# Mutating a minibinder against the ubiquitin conjugating enzyme MmsB

The target is a putative ubiquitin conjugating enzyme (MmsB) from Dikarya.

Target sequence: MAAKIPRNFRLLEELEKGEKGLGAEACSYGLADGEDMMMSNWNGTILGPPHSVHENRIYSVQIHCGPDYPDNPPTIQFISRVNIPCVDQKTGKVDPAKLPCLAQWKREYTMETILLEIRRYMALPQHKKLPQPPEGTNF

Starting binder sequence: SNERYRALSPAGRAEARVRFSPIMDLIERQKEVYAAQADGEEREEVKRRFSDIRGRFREFYDAAA

Predicted complex (target, then binder):
């Protein structure tokens, strides 16, 4: 069952930007499986922001773009452990109600938008000094 | 910092050659599927759009290799 053409080209445009590294210096993303016709499952990374307890840590996340993407936001789940309020400490799932771009999603937002906002969230004064799990641990 | 990040990201952990064939094959398969769902001028436009984006990926991988 084929996805809608607009969704498919949107995801190809995001893939192109992710492969070329043109989006953000501190984030990356790409297909988790190159044979995934629906381009639903993606891997992402976030470089922890400077001047925070996250500095120089590399966080791996999984991004799932459902069949209604980009009308509905993707879901995000951390693989790397991280202690910030928007991430469920048992599952690593990002709570969409707690991240502004997911809580008030607009179809022009992208996977890059989300990753950059999470990075900004890590750097907020109330989050940037939270005790963190050991580097390299996963959920 | 930036070198470490690239080494651990999907783009930084894979050489362009490793990703090239699967991505090109994926776009070609998508082109076949979506073109089959369209008729006449729409089919040709769909084929053109997929060929254009596949060409951009090929140019990128050729330059990165």
């Amino acid at each position: 069952m084929a996805a809608k053409i607009p969704r498919n080209f949107r995801l190809l445009e995001e893939l192109e930007k992710g492969e070329k590294g043109l989006g953000a210096e501190a984030c990356s993303y790409g297909l988790a499986d190159g044979e995934d016709m629906m381009m639903s499952n993606w891997n992402g990374t976030i470089l922890g922001p400077p001047h925070s307890v996250h500095e120089n840590r590399i966080y791996s996340v999984q991004i799932h773009c459902g069949p209604d993407y980009p009308d509905n936001p993707p879901t995000i789940q951390f693989i790397s452990r991280v202690n910030i309020p928007c991430v469920d400490q048992k599952t690593g799932k990002v709570d969409p109600a707690k991240l502004p771009c997911l809580a008030q999603w607009k179809r022009e937002y992208t996977m890059e938008t989300i990753l950059l906002e999470i990075r900004r969230y890590m750097a907020l004064p109330q989050h940037k000094k939270l005790p963190q799990p050991p580097e390299g641990t996963n959920f | 910092s930036n070198e470490r990040y690239r080494a651990l990201s999907p783009a930084g952990r894979a050489e362009a050659r490793v990703r090239f064939s699967p991505i090109m094959d994926l776009i070609e398969r998508q082109k076949e599927v979506y073109a089959a769902q369209a008729d006449g001028e729409e089919r040709e436009e769909v084929k053109r759009r997929f060929s254009d984006i596949r060409g951009r990926f090929r140019e990128f991988y050729d330059a990165a290799a």

Every structure and binding effect described here is predicted by computer, not measured.

## Design 1: Y34E

Relative to the starting binder, the first incumbent, would Y34E be expected to raise or lower binding?

Prediction: Lower it, most likely by a lot. Tyr34, on the binder's second helix, rests against target Ile5 and Asn8. Glu34 touches Pro6 instead, and the binder shifts. A charged carboxylate is probably a poor substitute for the ring's broad packing surface.

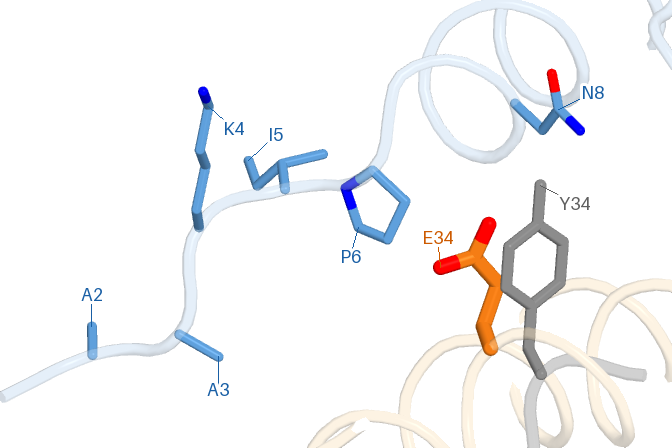
Y34E near target Ile5, Pro6 and Asn8, with the old side chain gray, the new one orange and target residues blue. In every panel, a dashed line is a polar contact in that particular model; a bond that most other predictions lack is treated as absent in the text.

## Design 2: F57H

How does F57H affect complex formation?

Prediction: Complex formation is strongly disfavored. Phe57, on the binder's third helix, lies across Leu15, Glu16 and Glu19 of a target helix. The variant cannot be placed reliably, so its contacts are unknown. Smaller, more polar histidine may cover the leucine and the glutamates' carbon stems less well.

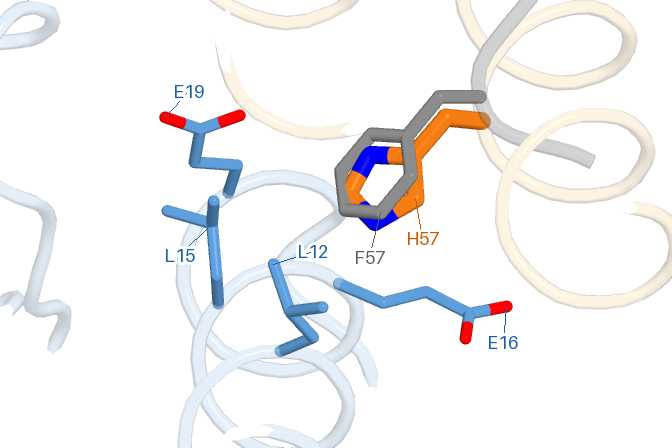
F57H beside target Leu15, Glu16 and Glu19.

## Design 3: L8I, I27M, F57R

Suppose L8I, I27M and F57R are introduced together. What happens to binding?

Prediction: Binding decreases sharply. In the incumbent, loop residue Leu8 meets target Ile58, and Ile27 meets target Leu12. No dependable complex emerges for the variant. Losing Phe57 is a plausible cause, given design 2, but the other mutations may contribute.

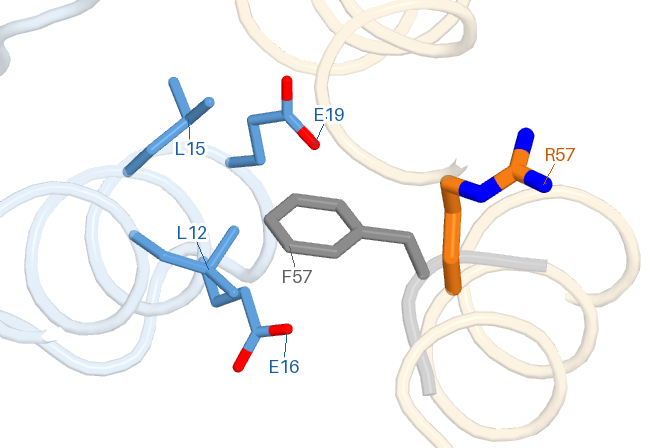
F57R beside target Leu15, Glu16 and Glu19.

## Design 4: Q30M

Any binding penalty from Q30M?

Prediction: Yes, a penalty. Gln30, on the binder's second helix, hydrogen-bonds to target Asn8 and the backbone of Met37. Methionine makes neither bond and nestles against target Leu12, Met37 and Met39. The extra packing apparently fails to repay the loss, even with new hydrogen bonds from binder Arg29 and Tyr34.

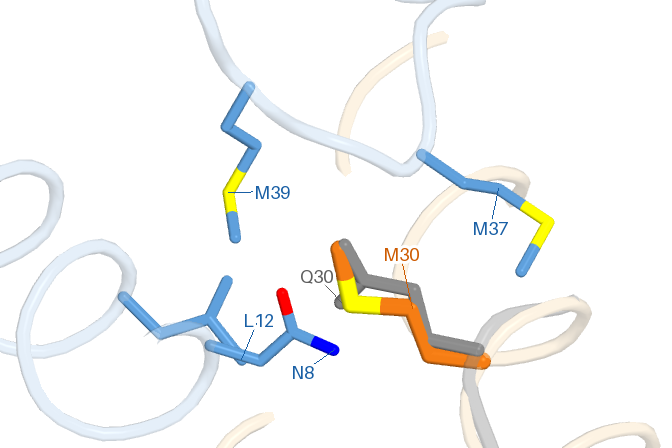
Q30M among target Asn8, Leu12, Met37 and Met39.

## Design 5: Y34F

True or false: compared with the incumbent, Y34F changes binding very little?

Prediction: True. Binder Phe34 keeps the contacts with target Ile5 and Asn8 and adds Ala3 and Lys4. Together with design 1, this suggests that the ring matters more than the hydroxyl in this background. A tie does not displace the incumbent, so Tyr34 stays.

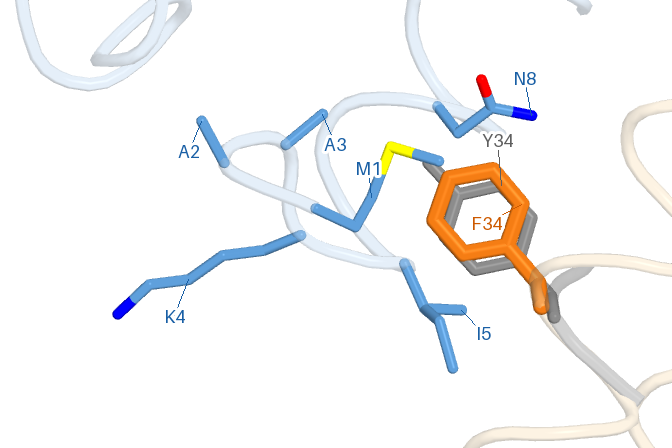
Y34F beside target Ala3, Lys4, Ile5 and Asn8.

## Design 6: R19K, R49M, F60E

Assuming the variant with R19K, R49M and F60E were built, would it beat the incumbent at binding?

Prediction: Probably not; they would be about even. Binder Lys19 loses the salt bridge that arginine makes with target Glu19, while Met49 keeps arginine's contact with target Phe9. Binder Phe60 touches target Glu19 and Lys20, but Glu60 retains only Lys20. The binder also shifts, and gains and losses may cancel.

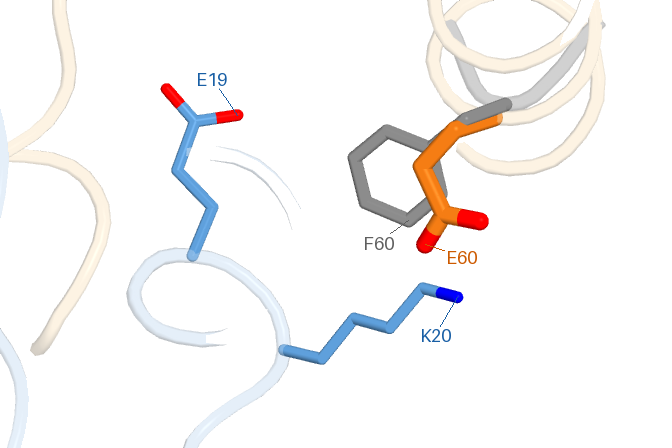
F60E next to target Glu19 and Lys20.

## Design 7: R4V, I53T, F60Q

Would R4V, I53T and F60Q be expected to raise or lower binding relative to the incumbent?

Prediction: Neither; binding likely stays about the same. On the binder's first helix, Val4 gives up a salt bridge to target Glu135 and a hydrogen bond to the Asn56 backbone. In the shifted complex, binder Thr53 still meets target Leu12, and Gln60 touches target Lys20 and hydrogen-bonds to the Glu16 backbone. Either the Arg4 contacts matter little or the other changes compensate.

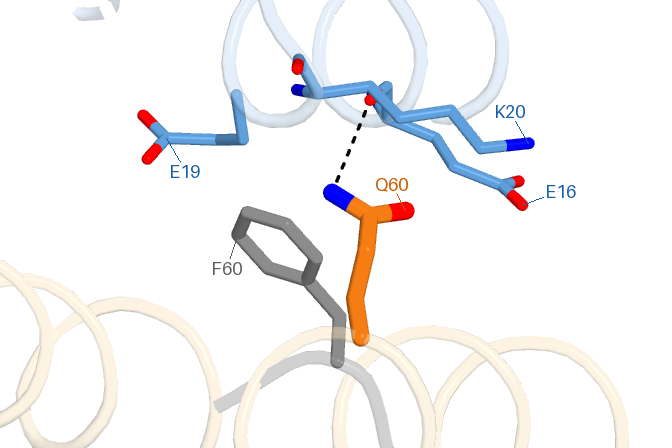
F60Q with target Glu16, Glu19 and Lys20.

## Design 8: P22Q, L26W, F60Q

What do P22Q, L26W and F60Q do to complex formation?

Prediction: It is heavily disfavored. On the incumbent's second helix, Pro22 grazes target Gly34, and Leu26 sits against Met37 and Met39 in the same target loop. The variant has no trustworthy placement. Since F60Q appears in the preceding tie, suspicion falls on the bulk of Trp26 or on Gln22, though neither is isolated.

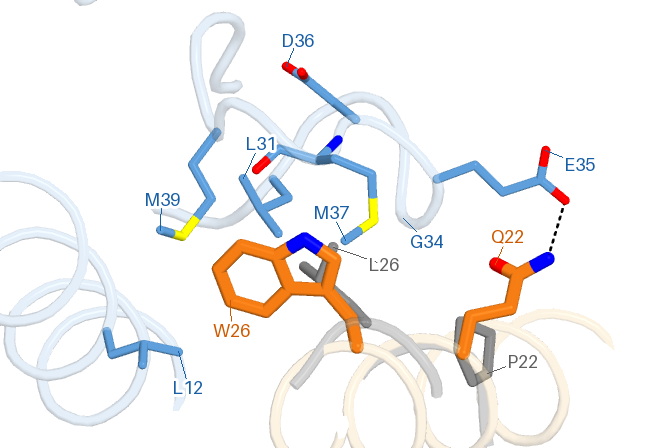
L26W and P22Q near target Gly34, Met37 and Met39.

## Design 9: F60M

Suppose F60M is introduced. What happens to binding?

Prediction: Binding increases. Near the end of the binder's third helix, Met60 touches target Glu19 and Lys20 just as phenylalanine does, so the contacts alone do not explain the gain. A flexible nonpolar chain may fit their long carbon stems better than a rigid ring. This design becomes the incumbent.

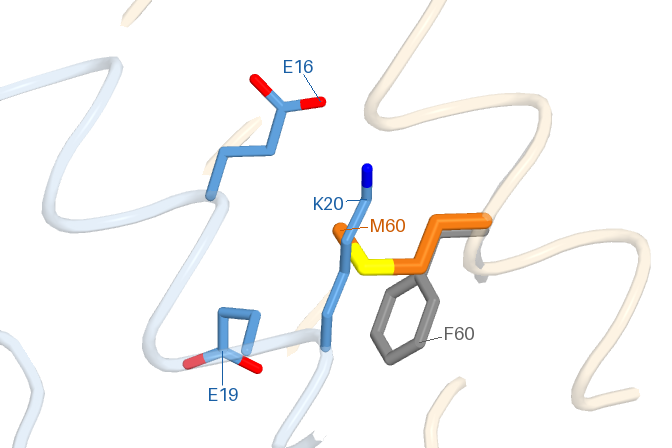
F60M with target Glu16, Glu19 and Lys20.

## Design 10: Y34W, F50W, M60I

Any binding penalty from Y34W, F50W and M60I?

Prediction: Yes, a large one. The incumbent's Phe50 lies against target Phe9 and Leu12, and its Tyr34 against Ile5 and Asn8. Two tryptophans may crowd these neighboring sites, and the favorable Met60 is lost too. Without a reliable model of the complex, the blame cannot be divided.

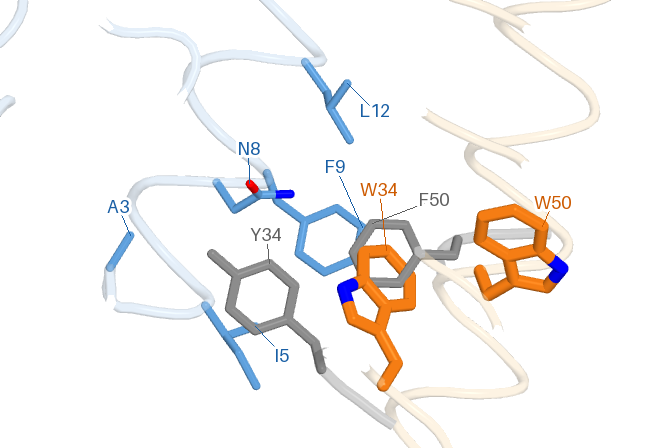
Y34W and F50W laid onto the earlier design's pose, near target Ile5, Asn8, Phe9 and Leu12.

## Design 11: L26F

True or false: compared with the incumbent, L26F changes binding very little?

Prediction: False; binding deteriorates greatly. Binder Phe26 keeps target Met37 and Met39 and also reaches Leu31 and Asp36. However, binder Ile23 and Ile27 lose target Leu15 and Leu12, respectively, and Gln30 loses its hydrogen bond to target Asn8. The larger ring seems to gain local contacts by propping the second helix away from the target helix.

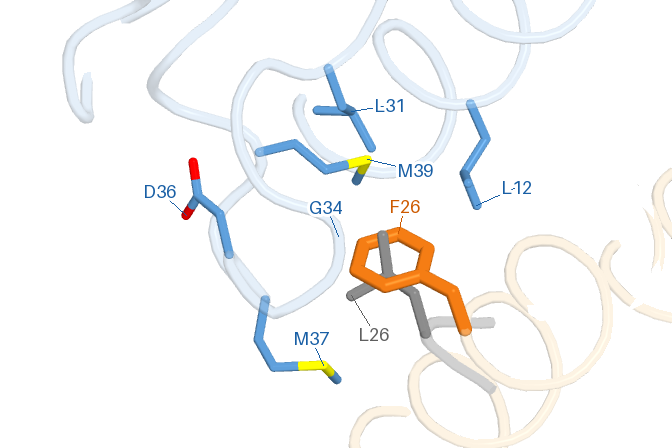
L26F among target Leu31, Asp36, Met37 and Met39.

## Design 12: L8E, F50W, Y61A

If built, would the variant with L8E, F50W and Y61A bind better than the incumbent?

Prediction: Probably not; it would fall far short. Binder Trp50 keeps target Leu12 but loses Phe9, Ala61 cannot make tyrosine's hydrogen bond to target Glu19, and the binder shifts. Binder position 8 only brushes the target before and after, making the other two mutations likelier, though unproven, causes.

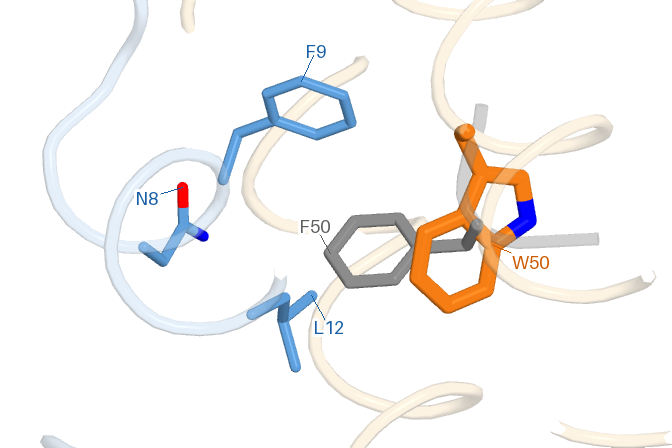
F50W beside target Asn8, Phe9 and Leu12.

## Design 13: N2T, P22L, R49M

Relative to the incumbent, would N2T, P22L and R49M be expected to raise or lower binding?

Prediction: Raise it, most likely. Binder Thr2 makes no lasting contact, Leu22 skims target Gly34 and Glu35, and Met49 offers target Phe9 an uncharged partner. The binder resettles, and its Tyr5 gains a hydrogen bond to target Glu19. The contacts single out no cause, and R49M also appears in the tie of design 6. All three mutations are carried forward.

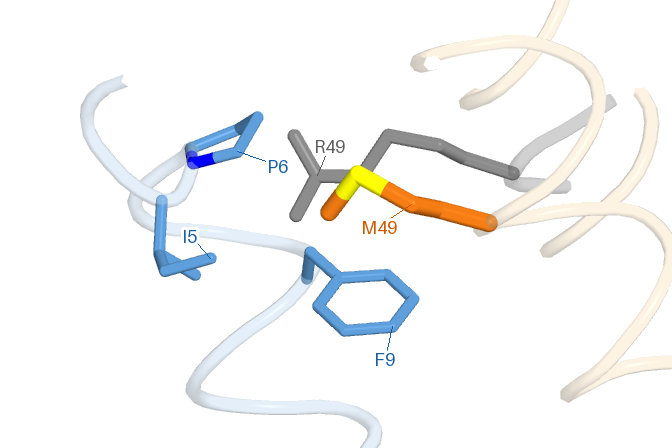
R49M near target Ile5, Pro6 and Phe9.

## Design 14: I27V, Q30N, V46L

How do I27V, Q30N and V46L affect complex formation?

Prediction: Complex formation is favored. Binder Val27 still touches target Leu12, and Asn30 preserves the hydrogen bonds to target Asn8 and the Met37 backbone. On the third helix, Leu46 reaches target Ala3 and Pro6, where valine has no stable contact. Binder Leu26 and Arg29 also engage target Glu35, and Glu45 meets target Ala3. Shortening two side chains while lengthening another may allow a closer fit. All three join the incumbent.

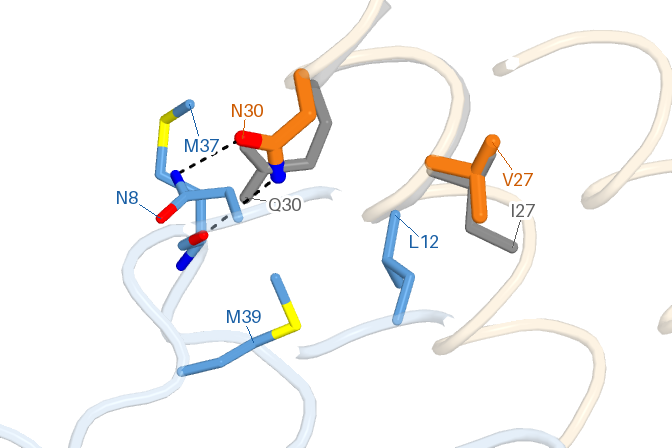
Q30N and I27V among target Asn8, Leu12, Met37 and Met39.

## Design 15: N30A, L46V, M49R

Suppose N30A, L46V and M49R are introduced. What happens to binding?

Prediction: Binding decreases steeply. Binder Ala30 has no amide to bond with target Asn8 and Met37, and Val46 lets go of target Ala3 and Pro6. Binder Arg49 still meets target Phe9. The result agrees with design 4 on the value of the amide, although both reversions may add to the loss.

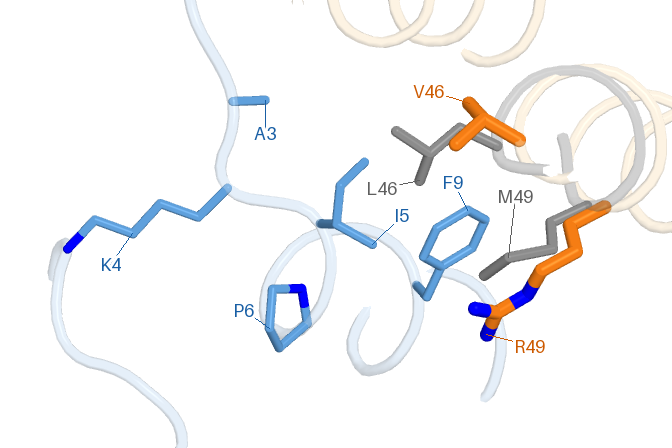
M49R and L46V near target Ala3, Pro6 and Phe9.

## Design 16: L22A, Y34F, E42Q

Any binding penalty from L22A, Y34F and E42Q?

Prediction: Yes, a heavy one. The incumbent's Tyr34 now touches target Pro6 and Asn8 and hydrogen-bonds to the Asn8 backbone, whereas Phe34 keeps only the Asn8 packing. Binder Ala22 loses a light touch on target Gly34 and Glu35, Gln42 loses target Ala3, and Asn30 loses its bond to target Met37. Y34F is neutral in design 5, so either the hydroxyl matters more in this arrangement or the other mutations do the damage.

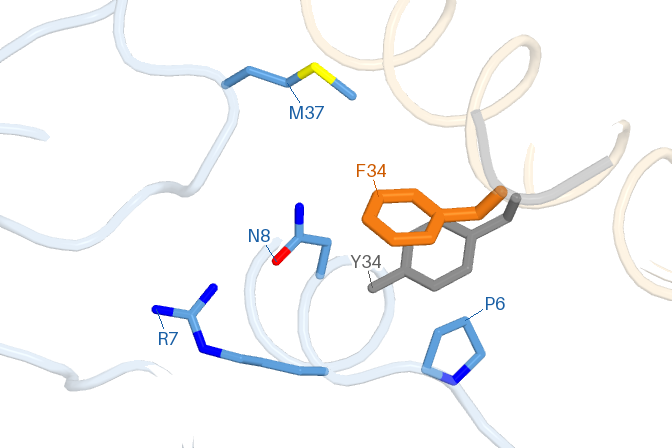
Y34F beside target Pro6, Arg7, Asn8 and Met37.

## The resulting binder

Design 14 is the best overall and is predicted to bind far better than the start. It carries N2T, P22L, I27V, Q30N, V46L, R49M and F60M.

Final sequence: STERYRALSPAGRAEARVRFSLIMDLVERNKEVYAAQADGEEREELKRMFSDIRGRFREMYDAAA

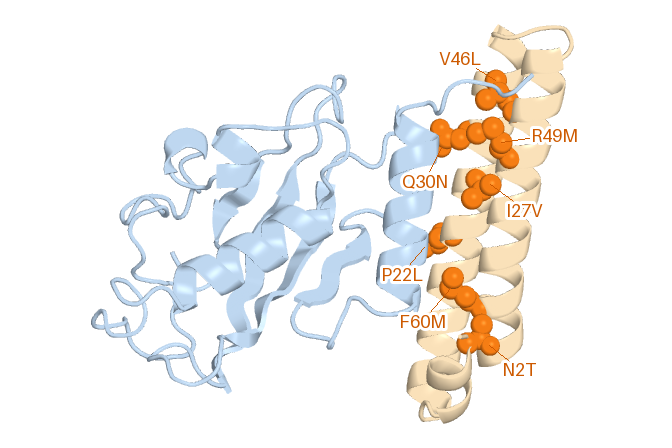
The final complex, with the target pale blue, the binder pale orange and side chains that differ from the start as orange spheres.

## What this target wants from a binder

The predictions favor nonpolar cover along the target helix bearing Phe9, Leu12 and Leu15. Binder Phe50 and Phe57 supply it, supported by Ile23, Val27, Met49 and Ile53. Beside target Glu19 and Lys20, they favor flexible methionine at binder position 60, the only gain traced to a single mutation. Binder Arg19 and Arg56 add modelled salt bridges to target Glu19 and Glu16, although one design loses the former and still ties.

Near the target's Met37 loop and N-terminus, the predictions favor leucine at binder position 26, an amide at 30 that bridges target Asn8 and the Met37 backbone, and an aromatic ring at 34, most safely tyrosine. Leucine at 46 extends the interface to target Ala3 and Pro6.

They argue against polar or charged replacements for binder Phe57, glutamate at 34, and removing the amide at 30. Extra bulk also calls for caution: every design with an aromatic residue at 26 or tryptophan at 50 is predicted to bind far worse, though only L26F is tested alone.